Editing a minibinder against a MerR family regulator

The target is a MerR family transcriptional regulator from Gammaproteobacteria.

Target sequence: MAVTGMIFDETAEITVVELCAACSVDQQMIKDLIAEGILELIDNGGEKTRLPYSSVRRTHTVVHLQRDLGVNLAGAALALELLERIEHLRARLRQR

Starting binder: MSIEEFRELFREVLEEALEVGELSEEVIEELAKRIRKIKNEEFREQMLEVLKEVAEEFRKENS

Folding the sequences together gives this model.
Amino acid sequence: MAVTGMIFDETAEITVVELCAACSVDQQMIKDLIAEGILELIDNGGEKTRLPYSSVRRTHTVVHLQRDLGVNLAGAALALELLERIEHLRARLRQR
Amino acid sequence: MSIEEFRELFREVLEEALEVGELSEEVIEELAKRIRKIKNEEFREQMLEVLKEVAEEFRKENS
Repeated sequence: MAVTGMIFDETAEITVVELCAACSVDQQMIKDLIAEGILELIDNGGEKTRLPYSSVRRTHTVVHLQRDLGVNLAGAALALELLERIEHLRARLRQR
Repeated sequence: MSIEEFRELFREVLEEALEVGELSEEVIEELAKRIRKIKNEEFREQMLEVLKEVAEEFRKENS
């Protein structure tokens, strides 16, 4: 159990189909996230297209941002980038 | 997270970028272009307002 939750390496991949199921979104949403630059492919294999497993968290966050802020993907992309930047800024300050 | 809370986070990020010398007219204009694509009017206006305020601060410091 803990081993599967601690894998940050090459085994941390997900297919588009699995990502859709995990986040309750359709494949068009995944395509739009890739086009917006929110998600990046590992390789393109159609339905077997693989992405980093971190795509689950990013997709989940984008879905919540769209809902919570009432924004399109452009708005969610900016919001996601800023949240990630603020986490970096705050982590740096705490290191002191 | 609400729009108001996000507005304050955006200000925090922009103020830090200003402090460390990462803002420029090009960065400010690119952010404005991205914000204009947002379809929620309240969110868009709040983000543009914050950007405008920090941009004015940048220009005063770099006139």

All structures and outcomes here are computed predictions, plausible but untested by experiment.

Mutant 1. The binder takes three edits: leucine 23 to phenylalanine, arginine 34 to glutamine and asparagine 40 to methionine. Leu23 has no steady partner, Arg34 in helix 2 forms a salt bridge with target Glu81, and loop residue Asn40 hydrogen-bonds to the target backbone at Leu69 and Gly70. Following these edits, the complex is predicted to be far less stable. No reliable pose emerges, possibly because polar contacts are lost. The starting design remains the baseline.

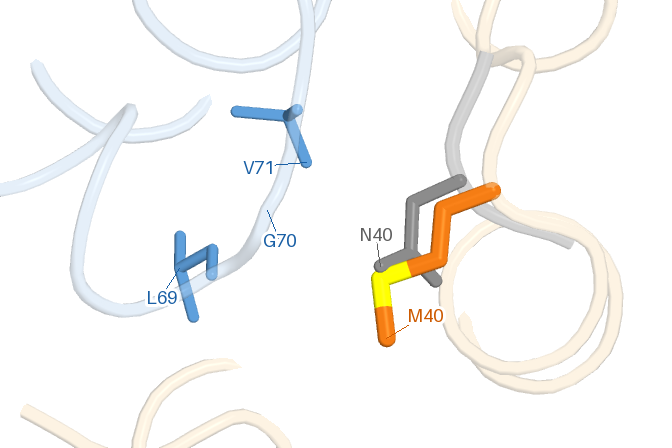
Asparagine 40 to methionine, overlaid on the earlier pose, with the old side chain gray, the new one orange and target Leu69, Gly70 and Val71 blue. In every panel, a dashed line is a polar contact in that particular model; the text counts only contacts that most of the models share.

Mutant 2. The edit is glutamate 16 to leucine, in helix 1, where Glu16 lies against target Leu89 and pairs with target Arg92. For this binder, the edit is predicted to help binding. Leu16 meets target Leu89 and Leu93, suggesting that covering this hydrophobic patch outweighs the lost salt bridge. This mutant becomes the baseline.

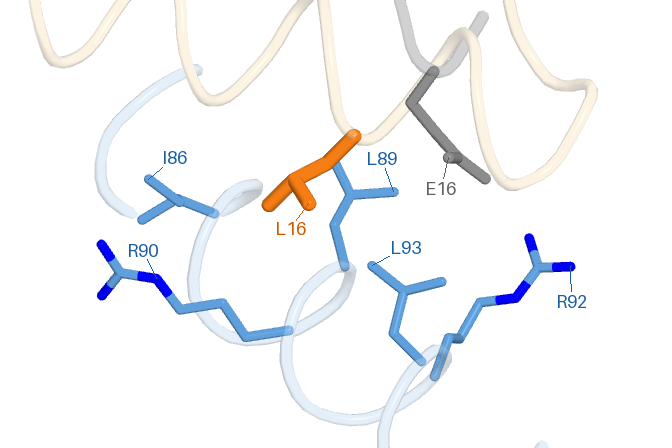
Glutamate 16 to leucine, beside target Leu89, Arg92 and Leu93.

Mutant 3. The edits are methionine 1 to serine, leucine 16 to isoleucine and arginine 34 to histidine. Met1's backbone hydrogen-bonds to target Asp68, Leu16 covers the leucine patch, and Arg34 contacts target Leu78 and Glu81. Put simply, the binder is expected to stick far less tightly. Its placement is uncertain, so the damage cannot be traced to one edit.

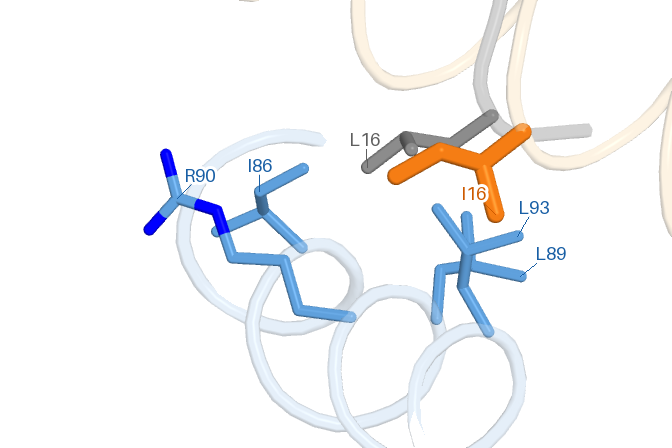
Leucine 16 to isoleucine, beside target Leu89 and Leu93.

Mutant 4. Here the edits are phenylalanine 6 to leucine, leucine 16 to glutamate and asparagine 40 to proline. Phe6 touches target Leu69, Ala79 and Leu82, Leu16 covers its patch, and Asn40 bonds to the target backbone. Introduced into the binder, these give a severely compromised predicted affinity. There is no dependable pose to inspect, though the mutant undoes the earlier gain and proline cannot donate asparagine's hydrogen bonds.

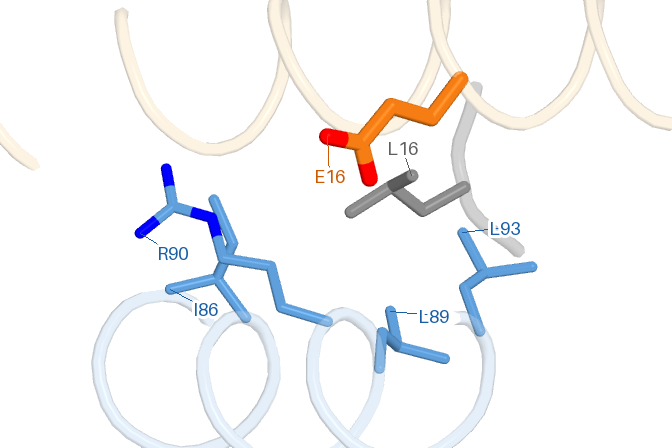
Leucine 16 to glutamate, overlaid on the earlier pose near target Leu89 and Leu93.

Mutant 5. This combines serine 2 to isoleucine, isoleucine 3 to tyrosine and glutamate 19 to tryptophan. Ser2 and Ile3 graze target Leu69, while Glu19 rests on target Leu93. In the prediction, the combination seems to hurt binding. Ile2 and Tyr3 both engage target Leu69 and Trp19 keeps Glu19's partner, but binder Met1 loses its hydrogen bond. These contacts do not clearly explain the decline.

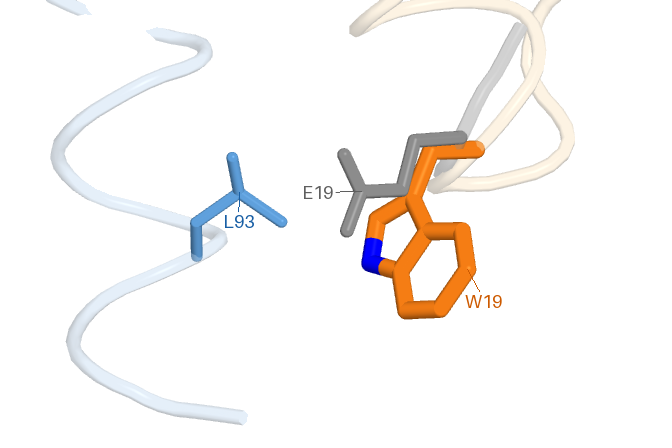
Glutamate 19 to tryptophan, beside target Leu93.

Mutant 6. The sole edit is arginine 34 to glutamate. Arg34 lies on target Leu78 and pairs with target Glu81. Following the edit, the modelled complex is far less stable. No convincing pose is found. Probably an attraction to target Glu81 has become a repulsion between like charges.

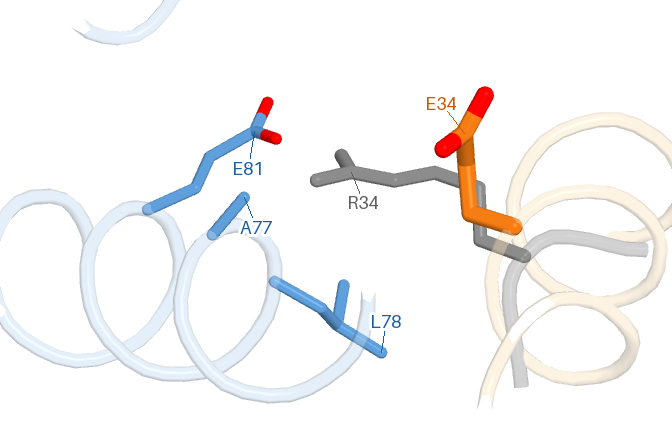
Arginine 34 to glutamate, beside target Leu78 and Glu81.

Mutant 7. The edits are leucine 9 to isoleucine, valine 13 to glutamine and arginine 34 to glutamine. Leu9 touches target Leu83 and Ile86, Val13 touches target Leu82 and Ile86, and Arg34 holds its salt bridge. For this binder, the set is predicted to hinder binding greatly. Ile9 keeps its partners, Gln13 meets target Arg85, Ile86 and Leu89, and Gln34 retains only target Leu78. The lost bridge and a polar group on a hydrophobic face may both contribute.

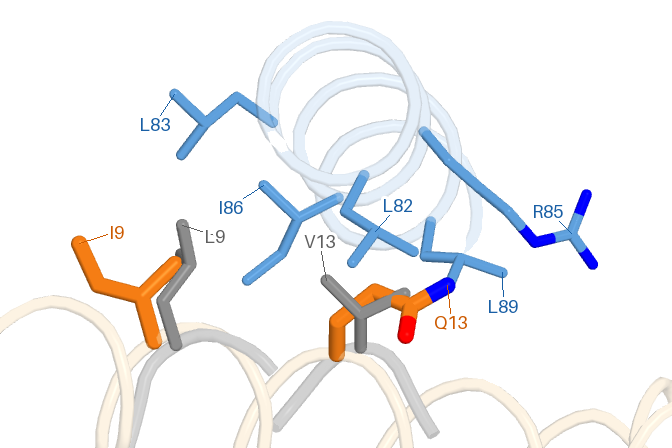
Valine 13 to glutamine and leucine 9 to isoleucine, beside target Leu82, Leu83 and Ile86.

Mutant 8. Phenylalanine 6 to leucine now comes alone, replacing a helix 1 ring that touches target Leu69, Ala79 and Leu82. Put simply, the binder is predicted to stick less tightly. Leu6 keeps the other partners but no longer reaches target Leu82, so it probably fills this site less well.

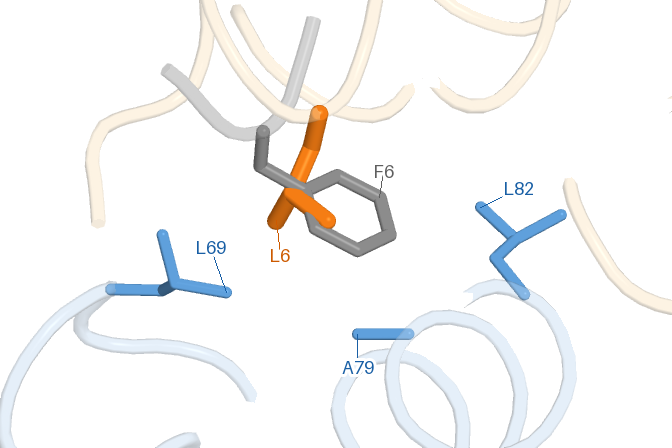
Phenylalanine 6 to leucine, among target Leu69, Ala79 and Leu82.

Mutant 9. This combines glutamate 22 to aspartate, isoleucine 38 to methionine and phenylalanine 43 to arginine. In the loops, Glu22 pairs with target Arg85 and Arg92, and Ile38 touches target Val71 and Gly75. Phe43, in helix 3, covers target Leu69 and Val71. Introduced together, the edits give a compromised computed affinity. Asp22 keeps only target Arg92, Met38 skims the surface, and Arg43 finds no steady partner. Both poorer packing and weaker charge pairing are plausible causes.

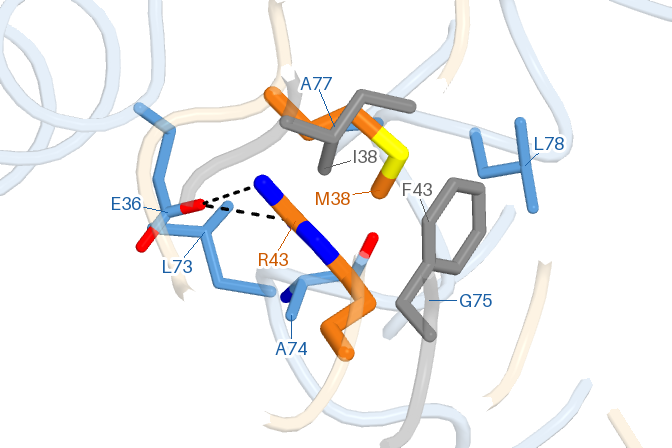
Isoleucine 38 to methionine and phenylalanine 43 to arginine near target Ala74, Gly75 and Leu78, with the old binder overlaid on the new pose.

Mutant 10. The edits are leucine 16 to glutamate, leucine 31 to isoleucine and arginine 34 to lysine. Leu16 covers its patch, Leu31 grazes target Leu78, and Arg34 pairs with target Glu81. As modelled, they seem to hurt binding badly. Glu16 only brushes target Leu89, while Ile31 and Lys34 make no lasting contact, suggesting that positive charge alone may not secure the bridge.

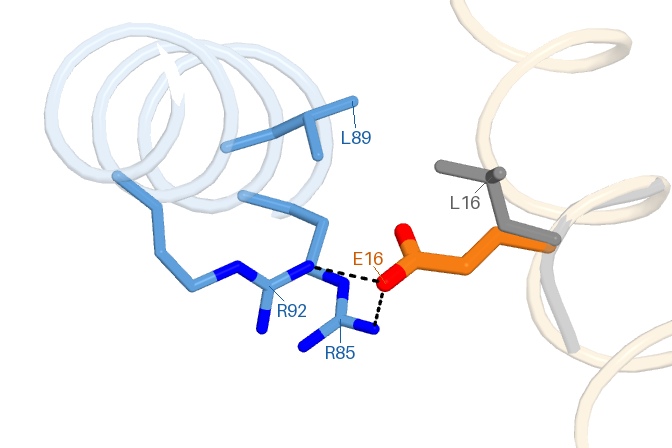
Leucine 16 to glutamate near target Leu89 and Arg92, with the old binder overlaid on the new pose.

Mutant 11. Next come phenylalanine 10 to serine, arginine 34 to isoleucine and lysine 37 to glutamate. Phe10 touches target Leu82, Arg34 holds its bridge, and Lys37's backbone bonds to target Asn72. Following these edits, the predicted complex is less stable. The pose shifts: Ser10 hardly reaches target Leu82, Ile34 touches target Glu81 without a charge to offer, and Glu37 disengages. Any of these could matter.

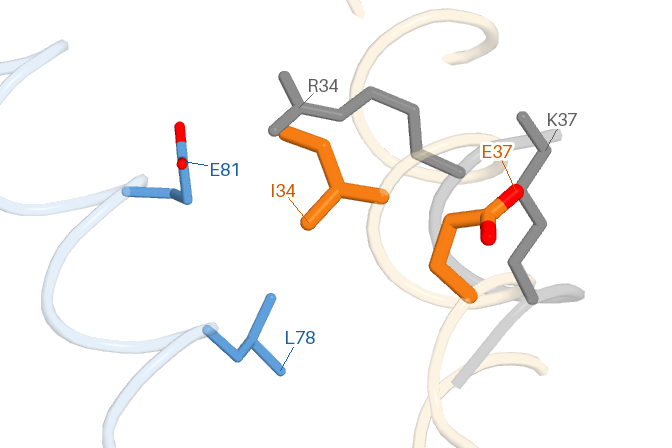
Arginine 34 to isoleucine and lysine 37 to glutamate near target Leu78 and Glu81, with the old binder overlaid on the new pose.

Mutant 12. The edits are valine 13 to isoleucine, leucine 16 to glutamine and isoleucine 38 to tryptophan. Val13 and Leu16 line the target helix from Leu82 to Leu93, and Ile38 meets target Val71 and Gly75. For this binder, they are expected to hinder binding severely. No trustworthy pose results. Tryptophan's bulk or glutamine's polarity might be responsible.

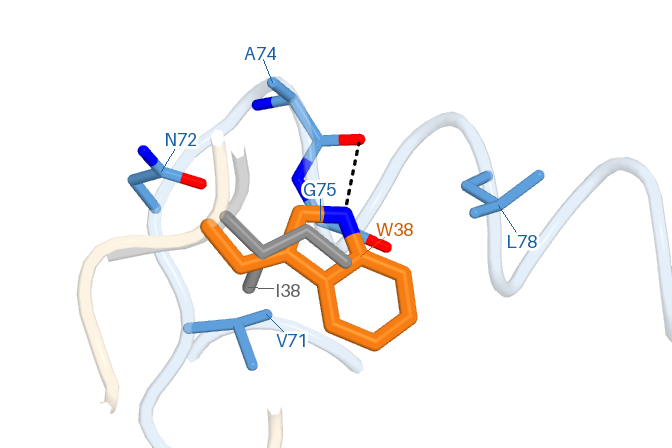
Isoleucine 38 to tryptophan, beside target Val71 and Gly75.

Mutant 13. The edit is glutamate 12 to tryptophan, in helix 1. Glu12 rests on target Ile86 and pairs with target Arg90. Put simply, the modelled binder sticks far less tightly. Trp12 still touches target Ile86, but the bridge is gone and binder Glu19 and Val20 lose target Leu93. The charge pair probably helps seat this helix.

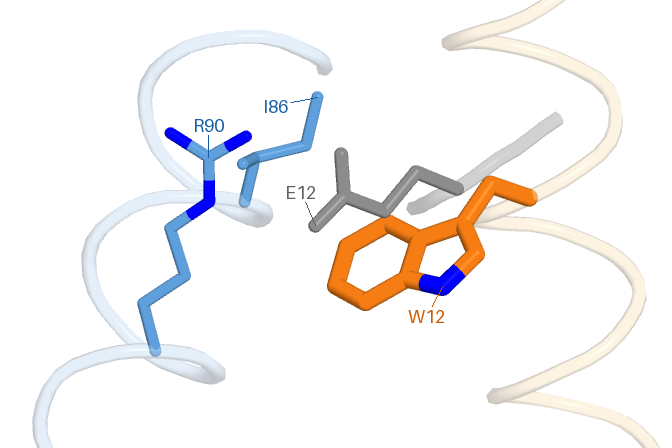
Glutamate 12 to tryptophan, beside target Ile86 and Arg90.

Mutant 14. Isoleucine 3 to lysine replaces a side chain that grazes target Leu69. Introduced into the binder, it gives a predicted affinity that is roughly conserved. Lys3 lies against that leucine, presumably leaving its charge in water.

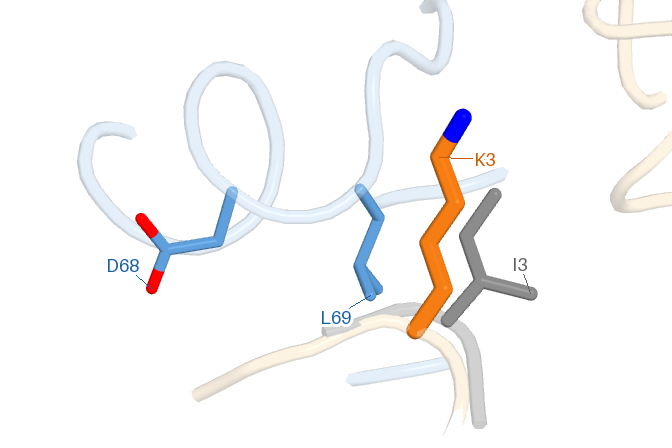
Isoleucine 3 to lysine, beside target Asp68 and Leu69.

Mutant 15. This combines leucine 16 to tryptophan, lysine 39 to leucine and phenylalanine 43 to tryptophan. Leu16 covers its patch, Lys39 touches target Asn72 and bonds to it through the backbone, and Phe43 covers target Leu69 and Val71. In the prediction, the set seems to hurt binding greatly. The pose is unresolved, though the larger rings may crowd the interface.

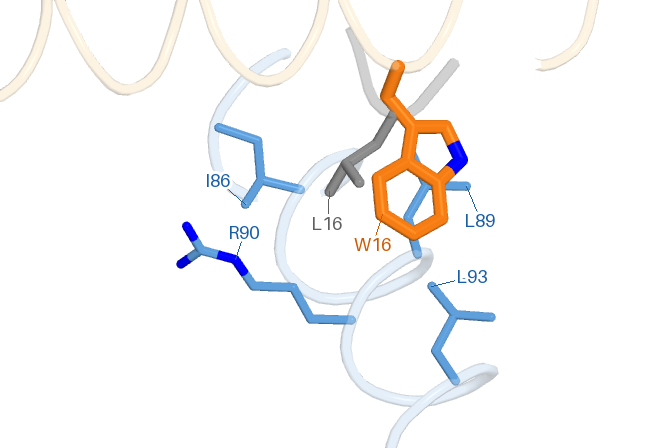
Leucine 16 to tryptophan, beside target Leu89 and Leu93.

Mutant 16. The edit is isoleucine 3 to valine, again at the glancing contact with target Leu69. Following it, the computed complex is about equally stable. Val3 rests on that leucine, and although binder Glu22 and Asn40 lose some polar contact, position 3 appears tolerant. The baseline still carries only the edit from mutant 2.

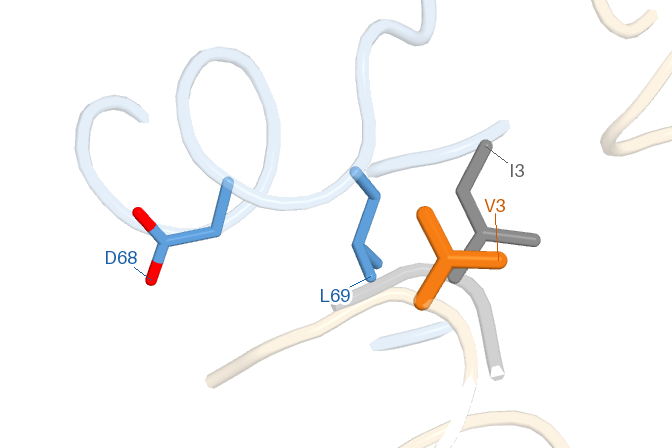
Isoleucine 3 to valine, beside target Asp68 and Leu69.

Mutant 17. The edits are serine 2 to alanine, alanine 17 to serine and asparagine 40 to aspartate. Ser2 grazes target Leu69, Ala17 grazes target Leu89, and Asn40 bonds to the target backbone at Leu69 and Gly70. For this binder, the set is predicted to help binding greatly. Ala2 settles on target Leu69, Ser17 stays marginal, and Asp40 hydrogen-bonds to target Asn72. The pose shifts, bringing binder Phe6 onto target Gly75 and Leu78. Aspartate lacks asparagine's hydrogen-bond donor and may favor this new seating, but no edit is tested alone. This mutant becomes the baseline.

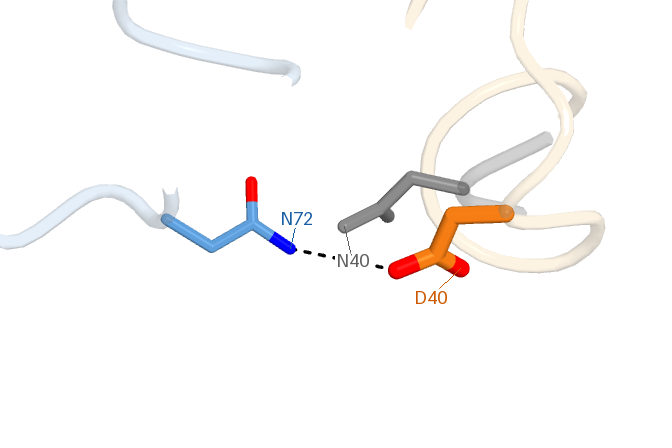
Asparagine 40 to aspartate near target Asn72, with the old binder overlaid on the new pose.

The best design is mutant 17, predicted to bind far better than the start and with a confidently modelled interface. It carries serine 2 to alanine, glutamate 16 to leucine, alanine 17 to serine and asparagine 40 to aspartate.

Final binder: MAIEEFRELFREVLELSLEVGELSEEVIEELAKRIRKIKDEEFREQMLEVLKEVAEEFRKENS

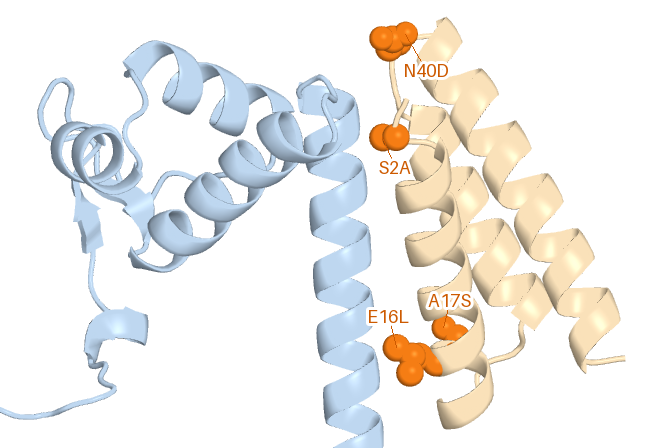
The final complex, with the target pale blue, the binder pale orange and side chains that differ from the start as orange spheres.

The predictions favor a hydrophobic binder face along the target's helical surface from Ala74 to Leu93. Binder Phe6, Leu9, Phe10, Val13, Leu16 and Val20 supply much of it, while Ile35, Phe43 and Met47 gather around target Leu78. Single edits support phenylalanine over leucine at position 6 and leucine over glutamate at position 16.

Around that face, the predictions favor complementary charges, especially binder Glu12 with target Arg90 and binder Arg34 with target Glu81. Every mutant that replaces Arg34 fares worse. Binder Asp40, facing target Asn72, is favored in company with Ala2 and Ser17, while position 3 accepts lysine or valine. The edits to avoid are those that break these salt bridges or shrink Phe6 and, less certainly because they come only in combinations, those that put polar or oversized side chains on the hydrophobic face.